Designing a nanobody against a bacterial deaminase

The target is a bacterial deaminase, possibly a single domain of the enzyme. Its site combines helices and loops, with nonpolar patches bordered by acidic residues. Every structure and effect described here is a prediction, and none rests on a binding measurement.

Target sequence: MRDLVYYVATSLDGFVAGPRGEVDDFALDPRLLAELFERYPETCPAHLRGPLGVTGDARRFDTVVMGARTHQPALDAGLTSAYPHLDQHVVTHRELPDDPSVTRVEGDVVAHVTALRSAPGRDIWLCGGGDLAGQLVDLVDELQLKVNPVLLGEGVPLARLGYAGRAWRLADVERLPGDVVLLTYRRRDEGTS

Starting nanobody (VHH): DVQLVESGGGLVQPGGSLRLSCAASGFTSGFKTMGWFRQAPGKEREFIGAIMIPLDVTYYAISERGRFTISRDNSKNTLYLQMNSLRPEDTAVYYCAAERRWDGFYFSEKSFDYWGQGTLVTVSS

Predicted complex (target, then binder):
Amino acid sequence: MRDLVYYVATSLDGFVAGPRGEVDDFALDPRLLAELFERYPETCPAHLRGPLGVTGDARRFDTVVMGARTHQPALDAGLTSAYPHLDQHVVTHRELPDDPSVTRVEGDVVAHVTALRSAPGRDIWLCGGGDLAGQLVDLVDELQLKVNPVLLGEGVPLARLGYAGRAWRLADVERLPGDVVLLTYRRRDEGTS
Amino acid sequence: DVQLVESGGGLVQPGGSLRLSCAASGFTSGFKTMGWFRQAPGKEREFIGAIMIPLDVTYYAISERGRFTISRDNSKNTLYLQMNSLRPEDTAVYYCAAERRWDGFYFSEKSFDYWGQGTLVTVSS
């Protein structure tokens, strides 16, 4: 099965964005971006690969899943997709422009992503946001959290969930430029505690 | 109290060159992006290119194909647009824009908070 990886920036206090979707408090550091896009060149928006000097081949993901609000900034900028090099699945009820790299997902998102995880291919990048991550949380195999040195106080939570403990196993900790920490957690089997 | 003031517009013959300037004044120290847009008569405003200031990286709309160059003078808080090989289709009002809030790696008109009044460029023989 393919891994579903939630790879996302978060604040120290667990928000992926401000209350209106603001991301301007997250680190914008050329050394950080160089390391992030060396790790996963496929996560650099295609129109910025040239300007940012990103030349590497995809290292992990061939597919990305995102919600409507995560996709909207590309549409607002006149693009049909930020990631035409990936198989892009956008969860939305709204019509989308025609784009061969984009599949509109309307309906049972859990069933859709379950089918993706069972199909042949490389790993799946869950881009966000917090509502979609909440819906898919029980399908996520790995969390990769780029913890930024900021408290937001409120915003879009990492995963919008009802209260229920879900245990994870720490797999890695990496210090990145810009006072960012990359935390990697894998799903814990309940019989191993 | 942020102001953006474009200058350098005017009449130029096809094939000519023109350099536009955008002087920024007021509280400008938090700008994440500065860029250029244009609007031809009867058309929607169109993105030309922008500088992502913290990254010191310039991005251009594909339609410009290397005829335009954006640069910035940090000491004078001035953005430039060098336009070469001008065509009648380049006739438009040219706007400088800036944003303090950064909306990821995208350059939608909606993300820019501050706008100049525009400078007219006319390309005609």

Residues are numbered sequentially along each chain, without an antibody scheme. At the start, the binder's CDR2 loop places P54 against target L28, L55 against L28, P30 and L33, and V57 and Y59 along the helical surface of H47, L48, P51 and L52. From CDR3, binder F105 meets target L33, F37, P45 and L48 and makes a backbone hydrogen bond to H47. Binder Y106 lies between target H47 and the stretch from P73 to A82, S108 rests on target D76 and A77, and K110 forms a salt bridge with D76.

1. Y106F is predicted to be helpful. This CDR3 ring loses its hydroxyl but stays among target H47, P73, A74, L79 and A82, exchanging contact with A77 for P45. Binder S108 also loses touch with A77. The pocket is mostly nonpolar, so phenylalanine probably fills it without the cost of burying a polar group. The replacement is carried forward.

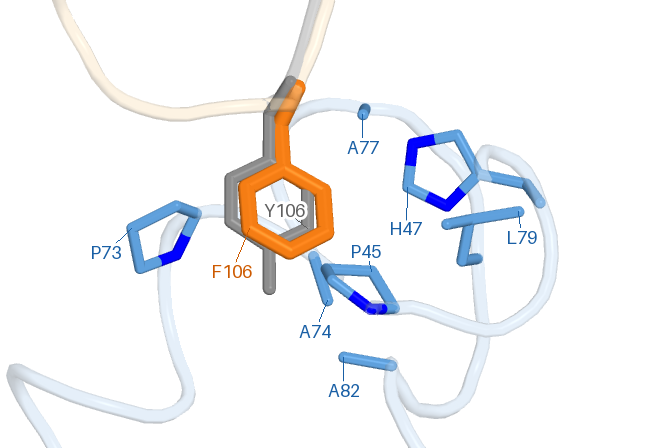
Y106F beside target P45, H47, P73, A74, A77, L79 and A82, with the old side chain gray, the new one orange and target residues blue. Each close-up shows one of several predicted models, with close polar atoms joined by dashes; the text goes by what most predictions agree on, which may be fewer bonds.

2. V57A+S108A is also predicted to be helpful. In CDR2, the shorter A57 only grazes target P51 and L52, which valine contacted fully. In CDR3, A108 keeps serine's contact with target D76 and adds A77, a natural partner for a methyl group. Elsewhere, binder W102 gains target V23 and a backbone hydrogen bond to D24, while binder L55 and Y59 lose some contacts. Neither replacement can be credited alone, and both join the best design so far.

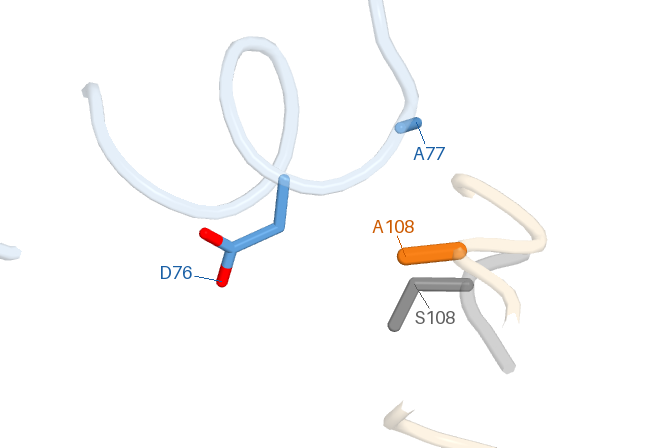
S108A beside target D76 and A77.

3. Y59F+R100K+D103T+F107Y is predicted to be very harmful. Beforehand, binder Y59 lies against target H47 and P51 and binder F107 against L48, while R100 and D103 brush target D24 and P73, respectively. The variant cannot be placed reliably on the target, so there are no new contacts to explain the loss. Even mostly conservative replacements can be costly together, and these are dropped.

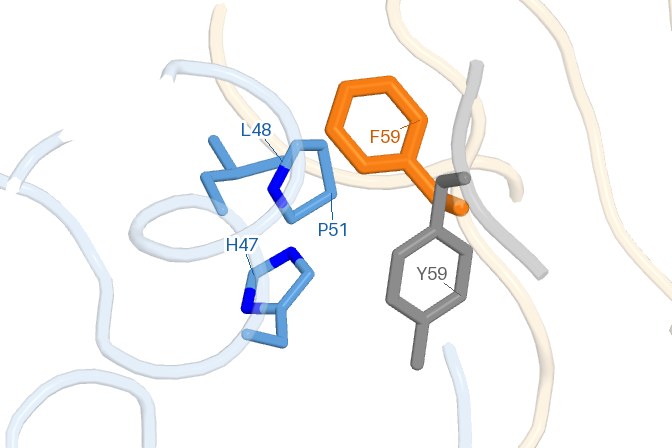
Y59F with target H47, L48 and P51.

4. For T58I+E99T, the predicted effect is strongly harmful. Binder position 58 in CDR2 only skims target P51 with either side chain, and position 99 in CDR3 has no lasting target contact before or after. Binder F105 loses target L48, although M52 and L55 in CDR2 gain contacts. These shifts do not clearly explain so large a loss; an indirect effect on loop shape is possible. The pair is discarded.

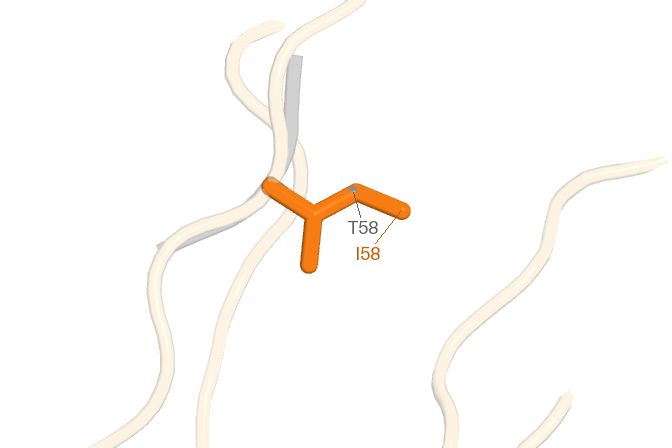
T58I, with no target residue near enough to be drawn.

5. T58I+R100S+D103T+S111N is predicted to be helpful and becomes the best design so far. Binder I58 and T103 graze target P51 and P73 as their predecessors did, S100 gives up a faint contact with D24, and position 111 still has no steady partner. Binder F106 picks up target P45, while F107 loosens from target L48. The contacts offer no clear cause for the gain. Because T58I is tolerated here, E99T is the likelier source of harm in variant 4, though it is not tested alone.

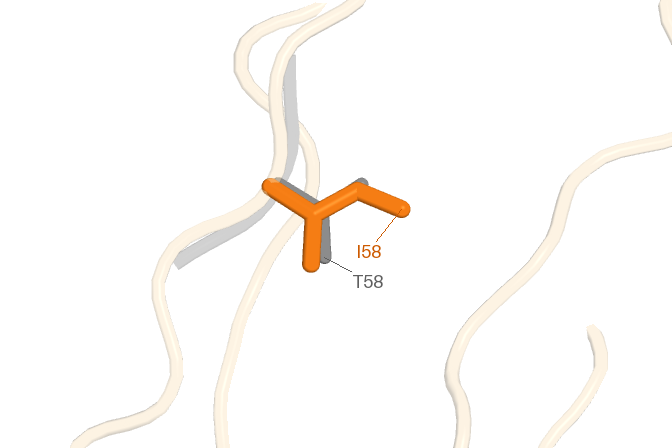
T58I, shown without target residues because none lies close enough.

6. The combination Y59L+R101K+A108L+K110Y is predicted to be harmful. Both leucines add contacts, L59 with target L48 and L108 with target P73. However, binder R101 had formed salt bridges with target E22 and D24, whereas lysine merely touches D24. At binder position 110, the salt bridge with target D76 becomes a hydrogen bond from tyrosine. Losing these charge pairs may outweigh the added nonpolar contact, and none of the replacements is kept.

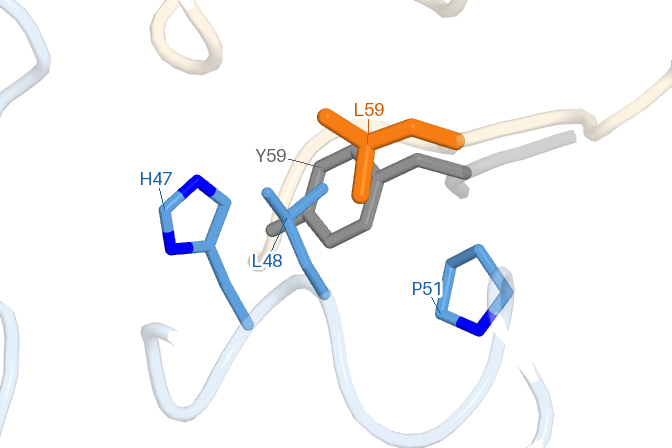
Y59L beside target H47, L48 and P51.

7. R101Y+F106W is predicted to be harmless, leaving the design about level. Binder Y101 touches target D24 but forfeits arginine's salt bridges. W106 occupies the same pocket as phenylalanine, without the contact to target L79, and binder M52 and F107 gain target P51 and H47. The pocket seems to accept a larger ring, and the salt bridges at 101 may be dispensable, although opposing effects could cancel. The design from variant 5 stays.

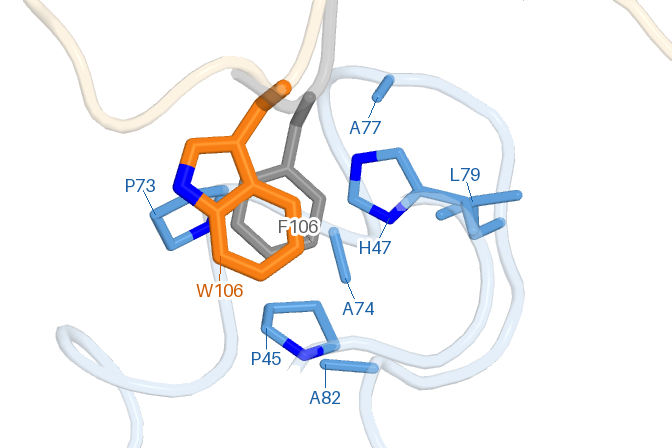
F106W among target P45, H47, P73, A74, A77, L79 and A82.

8. P54S+F106N is predicted to be highly harmful. In CDR2, proline's firm contact with target L28 gives way to serine's faint ones with L28 and P30. In CDR3, asparagine retains only target P73 from the pocket that phenylalanine filled. Both replacements trade a nonpolar ring for a small polar group, which probably leaves hydrophobic surface poorly covered. Neither is retained.

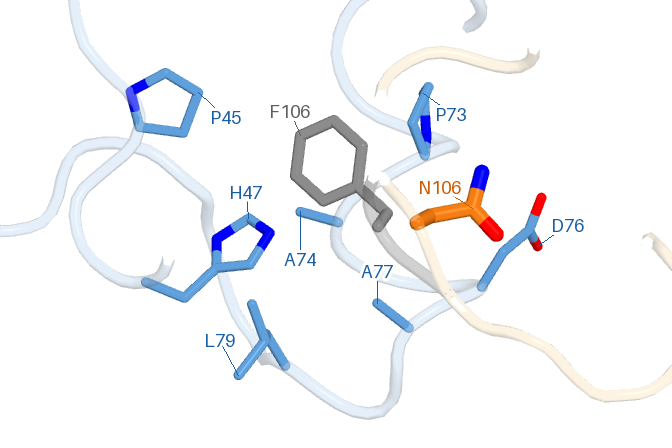
F106N with target P45, H47, P73, A74, D76, A77 and L79.

9. On its own, L55K is predicted to be very harmful. This CDR2 leucine sits against target P30 and L33, and with lysine no dependable binding arrangement emerges. The likely reason is that a charged amine is costly to bury against nonpolar side chains. Since this is a single replacement, the loss can be assigned to position 55, where leucine stays.

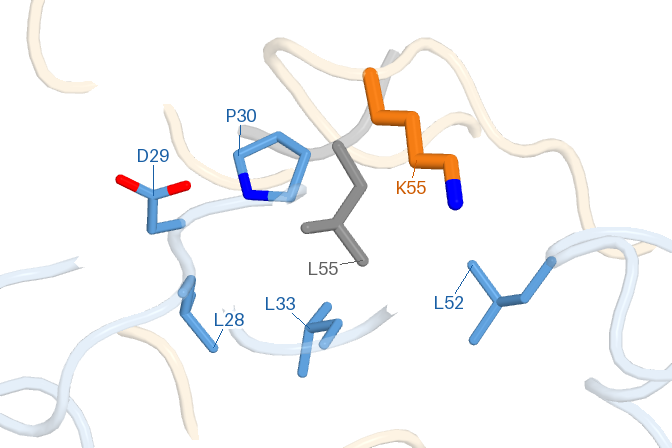
L55K with target L28, D29, P30, L33 and L52.

10. L55I+Y59W+F105Y+K110R is predicted to be strongly harmful. Binder I55 adds target L28 and L52, while W59 keeps target H47 but loses P51. Y105 preserves the backbone hydrogen bond to H47 and the contact with L48, exchanging target L28 for L33 and P45. R110 maintains the salt bridge with target D76. With so much preserved, the contacts do not explain the size of the loss, though altered shapes or a buried hydroxyl might contribute. The set is dropped.

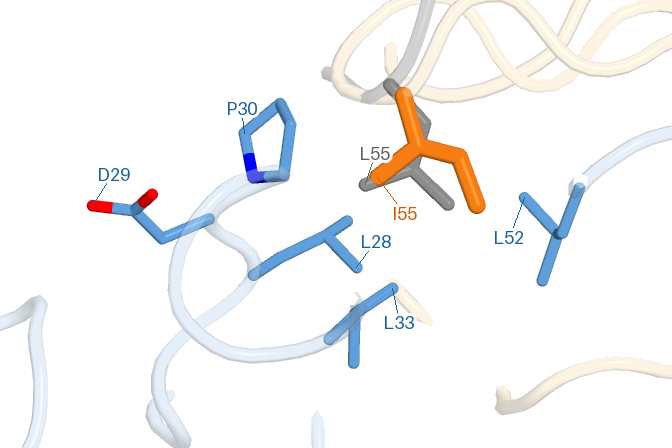
L55I beside target L28, D29, P30, L33 and L52.

11. With F106S+A108K, the prediction is again very harmful. Binder S106 reaches only target P73 and D76, leaving most of the pocket. K108 gains a salt bridge with D76 but loses target A77. The whole binder shifts, and its L55, W102 and F105 lose target P30, V23 and L28, respectively. A new charge pair apparently cannot make up for the missing ring, and the lysine may itself be disruptive. Both replacements are rejected.

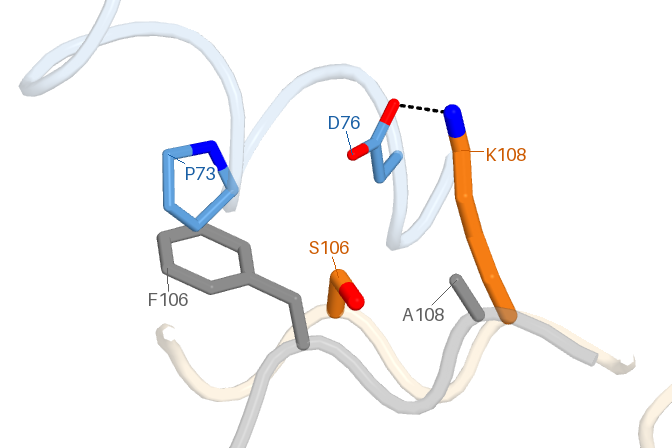
F106S+A108K near target P73 and D76, with the old binder laid onto the new pose.

12. The single replacement M52F is predicted to be harmful. Either side chain at this CDR2 position contacts target L48. Nearby, binder A57 gains target P51, and binder F105 moves from target L28 toward L33 and F37. A rigid ring may crowd its neighbors where flexible methionine adapts to them, so added bulk need not improve a nonpolar contact. M52 remains.

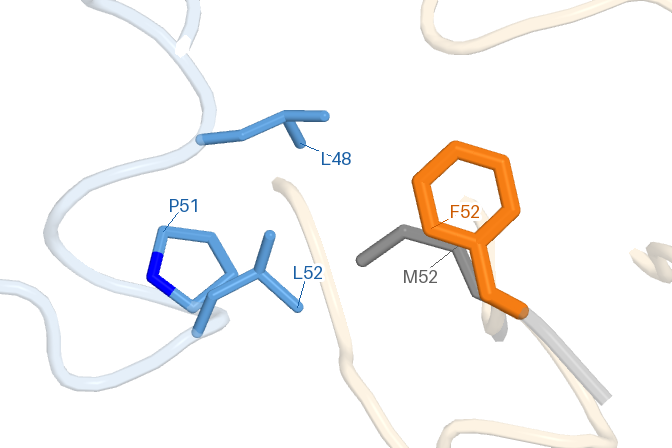
M52F beside target L48, P51 and L52.

13. P54T+L55I+F105L+F106Y is predicted to be highly harmful. Binder T54 still meets target L28, and I55 now does too. L105 keeps target L48 and the backbone hydrogen bond to H47 but loses L28. Y106 exchanges target P45 for A77, reversing variant 1. The restored hydroxyl plausibly accounts for part of the loss, and removing proline's rigidity or the ring at 105 may add to it. Nothing is carried forward.

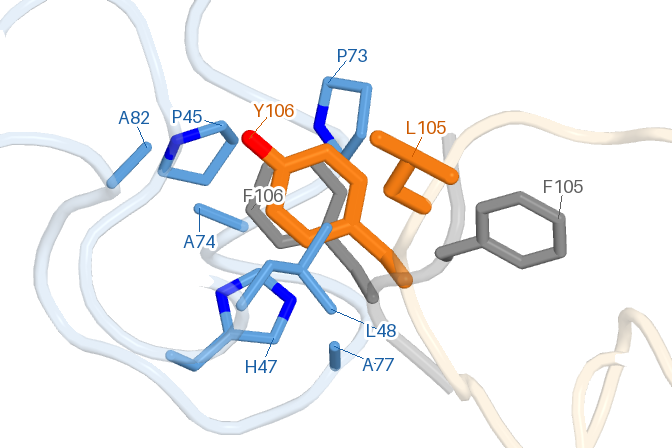
F105L+F106Y among target P45, H47, L48, P73, A74, A77 and A82.

14. R101Y+W102F+F105N+F107T, all in CDR3, is predicted to be very harmful. In the best design so far, binder R101 pairs with target E22 and D24, W102 covers V23 and L28, F105 spans L28 and L48, and F107 lightly touches H47 and L48. The variant yields no trustworthy complex to compare. R101Y was tolerated in variant 7, so suspicion falls on shrinking or removing the aromatic side chains, without singling one out. The variant is set aside.

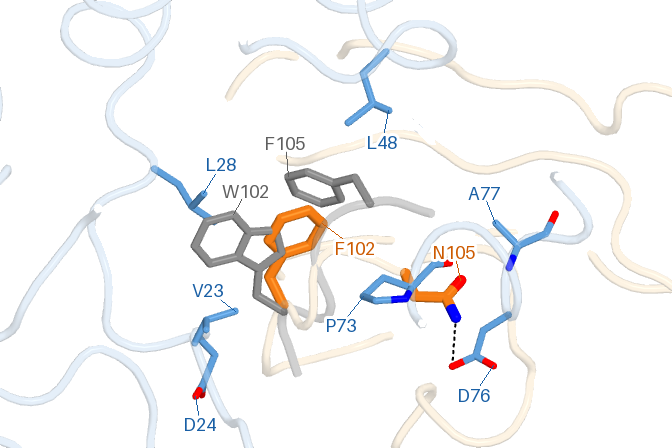
W102F+F105N with target V23, D24, L28, L48, P73, D76 and A77.

15. The CDR2 pair I58Y+Y59E is predicted to be harmful. Position 58 still only grazes target P51. Binder E59 keeps target H47 and P51 and adds L48, while binder W102 and F105 lose target V23 and L28. A carboxylate probably suits this largely nonpolar surface less well than a tyrosine ring does, despite the added contact. I58 and Y59 stay.

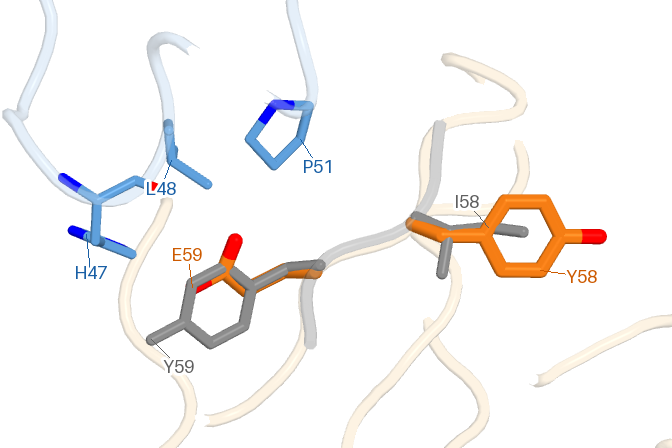
I58Y+Y59E beside target H47, L48 and P51.

16. I58F+F106N is predicted to be strongly harmful and is not adopted. Binder F58, like isoleucine, hardly reaches target P51. N106 touches only target P73 and A77, and binder F105 and A108 lose target L28 and A77, respectively. F106N accompanies a large loss here and in variant 8, with different partners, which suggests that the emptied pocket is the common cause.

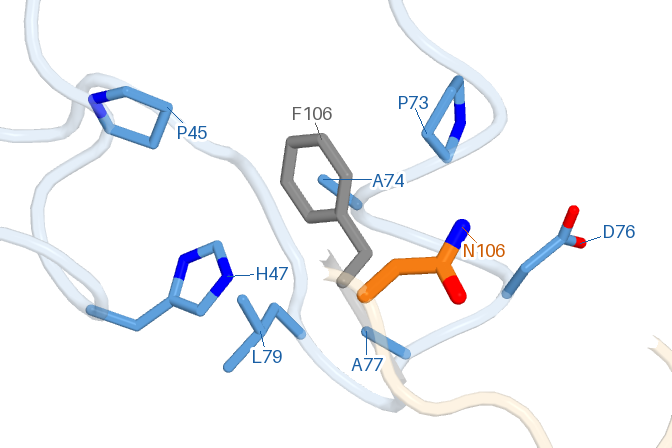
F106N beside target P45, H47, P73, A74, D76, A77 and L79.

The best design overall is variant 5, which carries V57A+T58I+R100S+D103T+Y106F+S108A+S111N relative to the start. It is predicted to be far better than the starting nanobody, and its interface is modelled with confidence.

Final sequence: DVQLVESGGGLVQPGGSLRLSCAASGFTSGFKTMGWFRQAPGKEREFIGAIMIPLDAIYYAISERGRFTISRDNSKNTLYLQMNSLRPEDTAVYYCAAESRWTGFFFAEKNFDYWGQGTLVTVSS

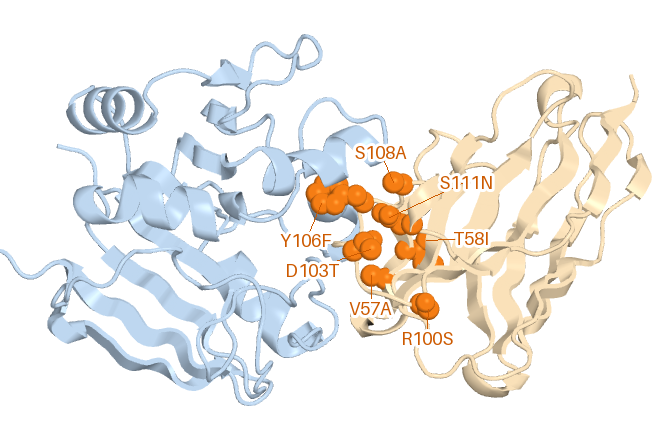
The whole final complex, with the target pale blue, the binder pale orange and the side chains that differ from the start as orange spheres.

Against this target, the predictions favor an aromatic core in CDR3. The clearest preference is at binder position 106, in the pocket of target P45, H47, P73, A74, L79 and A82. Phenylalanine is preferred to tyrosine, tryptophan appears tolerable, and every variant with a small polar residue there fares far worse. Binder W102 and F105 cover target V23, L28 and L48 and make backbone hydrogen bonds to D24 and H47. Keeping both is favored, although they were changed only in combinations.

In CDR2, the predictions favor a largely nonpolar face: flexible M52 against target L48, P54 against L28, L55 against P30 and L33, and the ring of Y59 against H47 and P51. At the rim, they favor a small A108 beside target D76 and A77 and a positive K110 paired with D76, both on evidence from combined replacements. Binder R101 complements target E22 and D24 but seems less essential. The changes to avoid are lysine at 55, phenylalanine at 52, loss of the ring at 106 and, less certainly, a negative charge at 59 or threonine in place of E99.